Side-chain changes in a nanobody designed against Pars_1056

A site that combines a helix end with neighboring loops poses a mixed chemical problem: exposed backbone needs hydrogen-bond partners, while hydrophobic side chains lie among charges of both signs. Here the site belongs to the UPF0282 protein Pars_1056 from Pyrobaculum arsenaticum, and the binder is a nanobody. All structures and outcomes, whether gains, losses or ties, are computational predictions rather than measurements.

Target sequence: MEILPVGEESLGVRSMCLYVETRDVRILFDAGVSLAPRRFGLPPHPRELERARSVRGEIVRLAQQADIITVSHYHRDHFTPWYPSVYMATDGETYKKVYGGKKVLMKSPADLNWSQRRRHYGLAKALQEAGAKAVYADGGEWRIGGTVIRASPPLWHGPAGSKTGRVIAFAVSDGEERLVFVPDVEGPVEPEPVAFLEEVKPTVVVVGGPPTYLGWELERALQRLTEIIDIGPHTLVLAHHLLRDLAWREKIEAVLQRAEKRGVRVATYAGLLGRKDELLEAMRRDLYAAEPAAAQPAEEGIDEGD

Starting nanobody: QVQLVESGGALVQPGGSLRLSCAASGFTFSEYNMRWYRQAPGKEREWVAGISRGGSYTSYEDSVKGRFTISRDDARNTVYLQMNSLKPEDTAVYYCAAYYYDESGTYYDYWGQGTQVTVSS

A model of the two together, with the target as the first chain:
């Protein structure tokens, strides 16, 4: 099993895009990238815009190689939009290059809030126009040669009843490795993501970590991360929300200590690539202060729901 | 009272090197991002280089990349500009500036009085 990180906050953008290749299948998880329109009262810095364009280029290149693309949920950093966007680094043709002719495993529209339902509707139409073969994946299973792909039932995006809604996780087994991609569970907070992991018994976990920069539900998330470590994967990838905080390691120190004691490697996407974390959103004030911003294209007058 | 004092400006031959220093007082230096600017006679002041709090991010104007290095020493409240491979075009008054962006995106700046660099044969 080959695992290639593509986009994440440690790589300078909002994303969880991950490329996984087995002997039998190539999967691109959540082909999305975005930038926060406002953080610390500031729009994206030119360095963030440059990074988003670079990551989008890699998403397009790898999507063309992929057999299967996933959509875990309908947040803009988890799929490619059908419209031009400066902050998602798209033009009107990008979605065709990503989804054209591909099998797309996507979350069903059940229990979506109004904005997510609108995004689902738009994406479903765009996939049809691109000639994609879209399937609602919730609770499903697919065997391709010696590779098994399994989707979870809907899981809470953070605490139960949250307006952020629900996501699906994906497990991939090739007979040697069992990787589980668990996006945007914010820790997790609820027990159901851990129950799914316990059932799969993964060797590699890629999880959307807690939003430490908000200070929300941190104690519950730390408990859940401890439970995930105790399942015994050889690698735990802590991704996404926690990497919007320069002090994230400090805030999860107890989890890092338990992982070390248990022989569990903890990494970011940058760490998997042998690179230093580049938390550009968390550094936005420092980017502006060190480097004057030139005039840049901006997004205005568009309701993106985020 | 906030002060930024540049030093190290001199006359130097083309291809030579020079190190500028900027000593800060009257504010918490470690909380501020630092920049170097320059102004040639009859021209507008232009940004040259910047360094973030803690020194983790540095950035340079295109014409000085690979020749100039910005650094900081928070223990001495000092920012430096190491200038190598100097050209006549680098002749200017060099200014040190301190910048801070608050959580609302409002910035605050302090400026030094400048130090003259002349690159001439």
């Amino acid at each position: 099993m080959e695992i290639l990180p593509v986009g994440e906050e440690s790589l300078g953008v909002r994303s969880m895009c991950l490329y996984v290749e087995t002997r039998d299948v190539r999967i691109l998880f959540d082909a999305g990238v975005s930038l926060a329109p406002r953080r610390f009262g500031l729009p994206p810095h030119p360095r963030e815009l440059e990074r988003a364009r670079s990551v989008r280029g890699e998403i397009v290149r790898l999507a063309q190689q992929a057999d299967i693309i996933t959509v875990s949920h309908y947040h803009r950093d988890h799929f490619t939009p059908w419209y031009p966007s400066v902050y998602m680094a798209t033009d009107g043709e990008t979605y065709k290059k990503v989804y054209g002719g591909k099998k797309v495993l996507m979350k069903s529209p059940a229990d979506l809030n109004w904005s997510q339902r609108r995004r689902h509707y738009g994406l479903a139409k765009a996939l049809q126009e691109a000639g994609a073969k879209a399937v609602y994946a919730d609770g499903g299973e697919w065997r391709i040669g010696g590779t098994v792909i399994r989707a979870s039932p809907p899981l809470w995006h953070g605490p139960a009843g949250s307006k952020t809604g629900r996501v699906i996780a994906f497990a991939v087994s090739d007979g040697e490795e069992r990787l589980v991609f668990v996006p945007d569970v914010e820790g997790p907070v609820e027990p159901e993501p851990v129950a799914f992991l316990e059932e799969v018994k993964p060797t590699v976990v890629v999880v959307g970590g807690p939003p430490t920069y908000l200070g929300w539900e941190l104690e519950r998330a730390l408990q859940r991360l401890t439970e995930i470590i105790d399942i015994g994967p050889h690698t735990l990838v802590l991704a996404h929300h926690l990497l919007r905080d320069l002090a994230w390691r400090e805030k999860i120190e107890a989890v890092l200590q338990r992982a070390e004691k248990r022989g569990v490697r903890v990494a970011t996407y940058a760490g998997l690539l042998g690179r230093k974390d580049e938390l550009l959103e968390a550094m936005r004030r420092d980017l502006y202060a060190a480097e004057p911003a030139a005039a840049q294209p901006a997004e205005e007058g568009i309701d993106e729901g985020d | 009272q906030v002060q930024l004092v540049e030093s190290g400006g001199a006359l130097v031959q083309p291809g030579g090197s020079l190190r500028l220093s900027c000593a800060a007082s009257g504010f918490t230096f470690s909380e501020y991002n630092m920049r170097w600017y320059r102004q040639a006679p009859g021209k507008e002041r232009e940004w040259v280089a910047g360094i973030s709090r803690g020194g983790s991010y540095t950035s340079y104007e295109d014409s000085v990349k690979g020749r100039f290095t910005i650094s900081r020493d928070d223990a001495r409240n000092t920012v430096y500009l190491q200038m190598n491979s100097l050209k006549p075009e680098d002749t200017a008054v060099y200014y040190c500036a301190a910048y801070y962006y608050d959580e609302s995106g409002t910035y605050y700046d302090y400026w030094g009085q400048g130090t003259q660099v002349t690159v001439s044969s």

Numbering is sequential along each chain, with no antibody scheme, and all changes are in the binder. The starting model engages the target from Arg285 to Pro292, along with its loop residues Phe40 and Leu42. Each variant is built on and compared with the incumbent, the best design so far.

Changing tyrosine 57 to arginine in CDR2 ranks far worse. The tyrosine lies against the target's Leu287 and Ala290 and hydrogen-bonds to its Glu291. Arginine could in principle pair with that glutamate, yet the complex cannot be modelled reliably, which suggests that a flexible cation is a poor substitute for the ring.

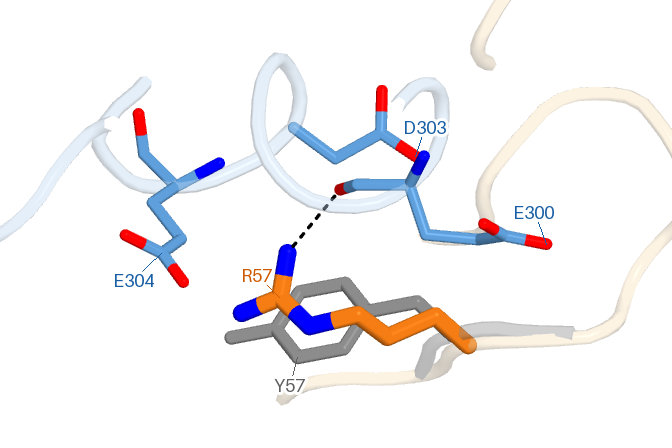
Tyrosine 57 (gray) to arginine (orange), with the old binder overlaid on the new pose and target Glu300, Asp303 and Glu304 in blue. In every panel, a dashed line is a polar contact in that particular model; a bond that most other predictions lack is treated as absent in the text.

Asparagine 33 to threonine in CDR1 leaves the ranking about level. Asparagine touches the target's Ala289, and threonine also reaches its Ala290, with no evident benefit. The starting design remains the incumbent.

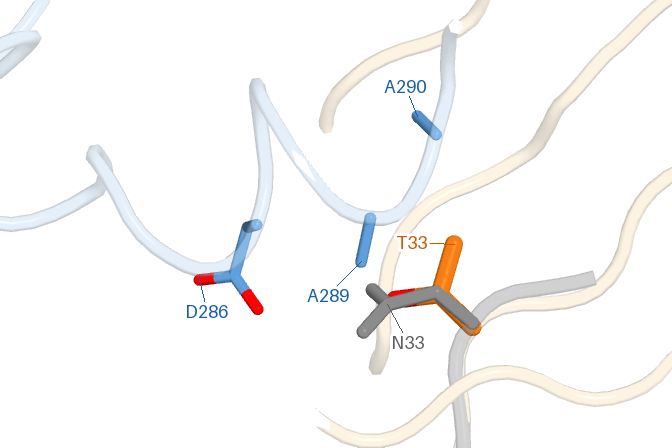
Asparagine 33 to threonine, with target Asp286, Ala289 and Ala290.

The next variant combines glutamate 61 to alanine, lysine 65 to arginine, tyrosine 99 to tryptophan and threonine 106 to lysine. It ranks better and becomes the incumbent. Framework positions 61 and 65 and CDR3 position 106 make no lasting contact, while either ring at CDR3 position 99 rests on the target's Ala289. These contacts do not explain the gain.

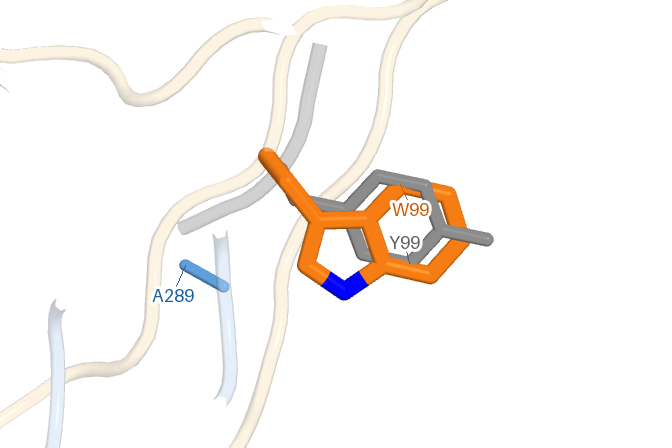
Tyrosine 99 to tryptophan, with target Ala289.

Together, tyrosine 57 to methionine, tyrosine 101 to glutamine and aspartate 102 to glutamate are strongly disfavored by the calculation. In the incumbent, Tyr57 keeps its earlier contacts and also hydrogen-bonds to the target's Arg47. In CDR3, Tyr101 nestles among target Leu42, Arg285, Tyr288 and Ala289, while the binder's Asp102 only grazes the site. No dependable pose emerges. Losing both rings is the likely cause, though the changes are not separated.

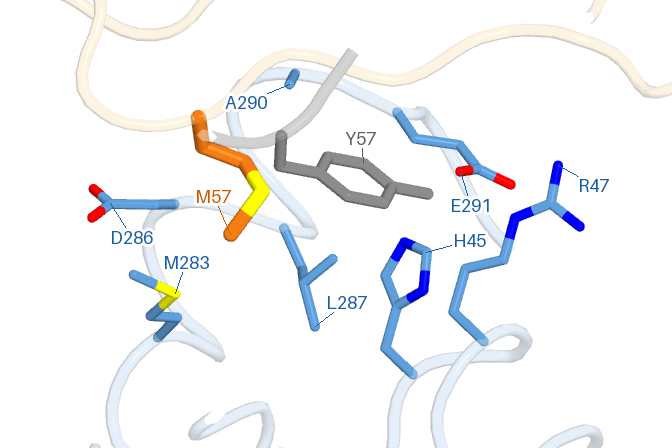
Tyrosine 57 to methionine, with target residues including Arg47, Leu287, Ala290 and Glu291.

Asparagine 33 to alanine comes with three reversions: alanine 61 to glutamate, tryptophan 99 to tyrosine and lysine 106 to threonine. This variant ranks far better. Asn33 meets target Asp286 and Ala289, whereas Ala33 sits against target Ala289 and Ala290; contacts at the reverted positions are unchanged. A small side chain may fit this alanine patch without burying a polar group. The new incumbent differs from the start only by Ala33 and Arg65.

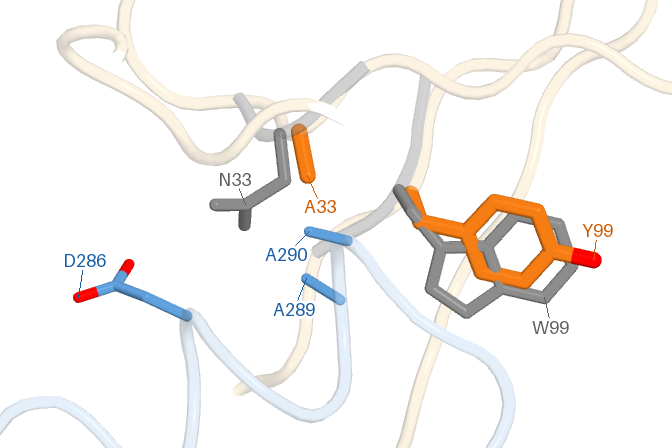
Asparagine 33 to alanine and tryptophan 99 to tyrosine, with target Asp286, Ala289 and Ala290.

A variant with alanine 33 to glycine, serine 56 to threonine and serine 104 to threonine ranks far worse. Beforehand, Ala33 touches the alanine patch, Ser56 in CDR2 brushes target Met283, and Ser104 in CDR3 skims target Phe40 and Gly41. Afterward, the binder's placement is too uncertain to show which change is responsible.

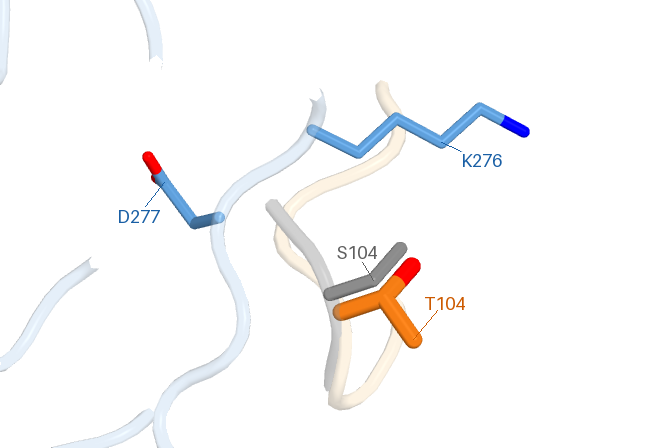
Serine 104 to threonine, with the old binder overlaid on the new pose and target Lys276 and Asp277.

Combining alanine 33 to glycine, glycine 54 to serine and serine 56 to threonine is disfavored. The binder adopts a different pose, in which positions 33 and 56 lose their contacts and CDR2 position 54 still has none. Replacing Gly54 might restrict the loop's backbone, but that effect is not isolated.

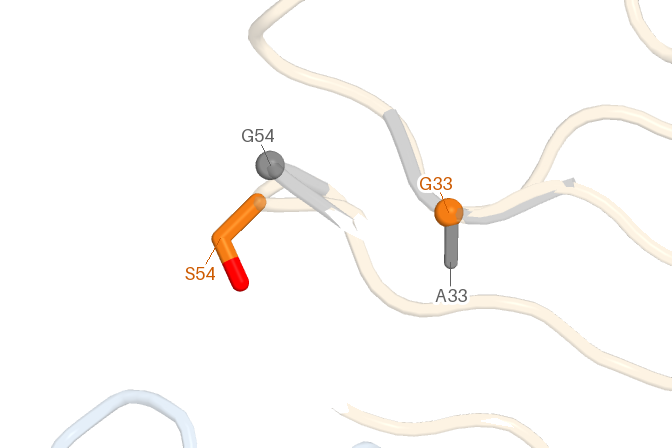
Alanine 33 to glycine and glycine 54 to serine, with the old binder overlaid on the new pose and no target residue near enough to draw.

Glycine 55 to aspartate with serine 56 to threonine makes no appreciable difference, and the incumbent stays. Both lie in CDR2, at the edge of the interface: position 55 has no persistent partner, and either residue at 56 only just reaches target Met283.

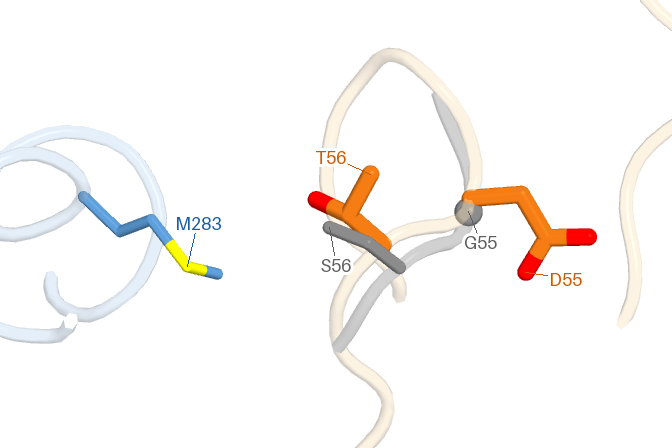
Glycine 55 to aspartate and serine 56 to threonine, with target Met283.

Next come alanine 33 to glycine, glutamate 61 to alanine, tyrosine 99 to tryptophan and threonine 106 to lysine. The calculation slightly favors this set, and all four are carried forward. Gly33 retains only a glancing contact with target Ala289, Trp99 rests on that same residue as tyrosine does, and positions 61 and 106 remain unengaged. The contacts offer no clear reason for the small gain. However, this design differs from the earlier, lower-ranked Trp99 incumbent only in having glycine for asparagine at 33, which supports a preference for a small residue there.

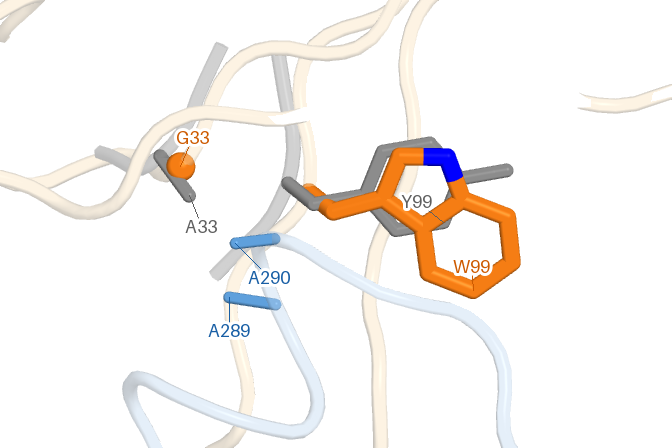
Alanine 33 to glycine and tyrosine 99 to tryptophan, with target Ala289 and Ala290.

With arginine 35 to leucine in CDR1, the design ranks far worse. Leucine preserves the packing against target Ala290 and Pro292 but cannot supply arginine's hydrogen bonds to the backbone of target Tyr288 and Ala289. Elsewhere, hydrogen bonds from binder Trp47 to target Ala290 and from binder Tyr57 to target Arg47 disappear. New contacts, from binder Trp99 to target Pro292 and between the backbones of binder Glu103 and target Gly41, do not compensate. Arg35 probably anchors the interface by capping carbonyls left exposed at the helix end.

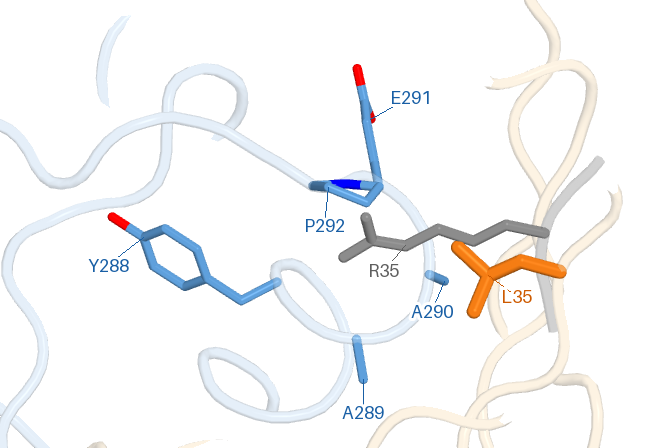
Arginine 35 to leucine, with target Tyr288 through Pro292.

Serine 56 to threonine, alanine 61 to lysine and tryptophan 99 to tyrosine roughly tie with the incumbent and are not kept. Position 56 still brushes target Met283, position 61 finds no partner, and the smaller ring at 99 still covers target Ala289.

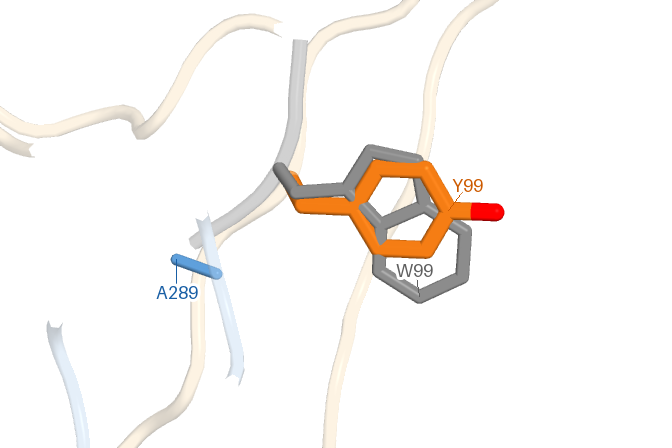
Tryptophan 99 to tyrosine, with target Ala289.

On its own, serine 56 to threonine is essentially neutral. The faint contact with target Met283 persists. Since Gly33 is also tolerated, suspicion for the earlier losses involving this pair shifts toward binder Thr104 and Ser54, although those variants have a different background.

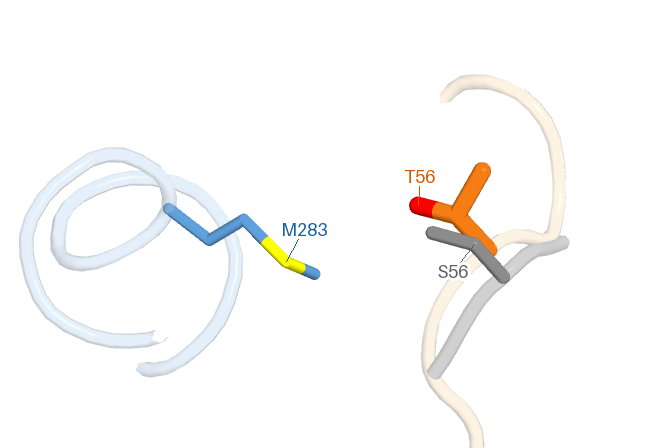
Serine 56 to threonine, with target Met283.

Glutamate 103 to aspartate in CDR3 ranks about the same and is not retained. Glutamate lightly touches target Phe40, Gly41 and Arg285, whereas aspartate forms a salt bridge with that arginine. Meanwhile, packing is lost between binder Arg53 and target Asp286, and between binder Tyr57 and target Arg47, possibly offsetting the new bridge.

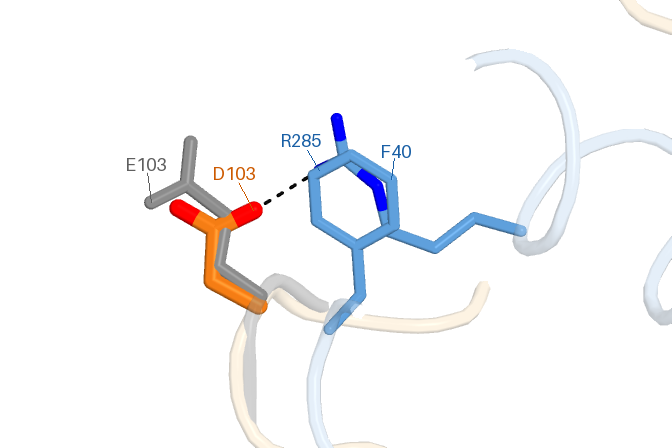
Glutamate 103 to aspartate, with target Phe40 and Arg285.

A variant carrying serine 56 to threonine, threonine 58 to lysine and tryptophan 99 to tyrosine is neither favored nor disfavored. Neither side chain at CDR2 position 58 engages the target, and positions 56 and 99 keep their respective contacts with target Met283 and Ala289.

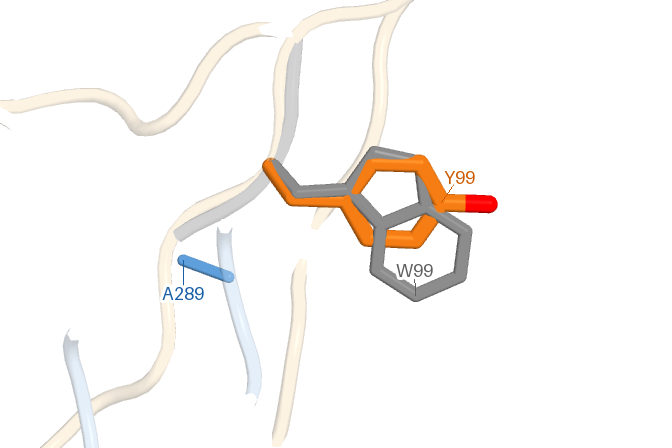
Tryptophan 99 to tyrosine, beside target Ala289.

The best design overall carries Gly33, Ala61, Arg65, Trp99 and Lys106. It ranks far better than the start, and its interface is predicted with confidence.

Final nanobody: QVQLVESGGALVQPGGSLRLSCAASGFTFSEYGMRWYRQAPGKEREWVAGISRGGSYTSYADSVRGRFTISRDDARNTVYLQMNSLKPEDTAVYYCAAWYYDESGKYYDYWGQGTQVTVSS

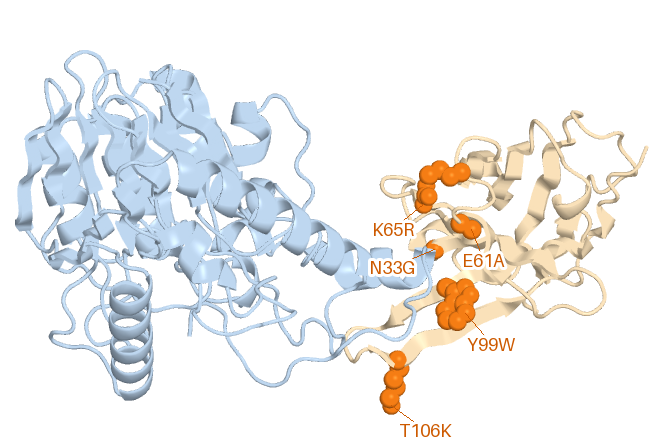
The final complex, with the target pale blue, the binder pale orange and side chains that differ from the start as orange spheres.

Against this target, the predictions favor a binder that hydrogen-bonds to the helix end and surrounds it with aromatic rings. Binder Arg35 and framework Trp47 satisfy the target backbone from Tyr288 to Ala290. Binder Tyr57 combines ring packing with hydrogen bonds to target Arg47 and Glu291, while binder Tyr101 spans the helix and target Leu42. Supporting contacts, untested by any change, join binder Arg53 to target Asp286, binder Ser59 to target Glu291, and the backbone of binder Gly105 to that of target Phe40.

Facing the alanine patch, the calculation prefers alanine or glycine at binder position 33 and accepts tyrosine or tryptophan at 99. Changes tried at 55, 56, 58 and 103 offer little. For predicted binding, the changes to avoid are removing the hydrogen-bond donor at 35 or the ring at 57 and, on weaker evidence from combined changes, replacing the binder's Tyr101, Gly54 or Ser104.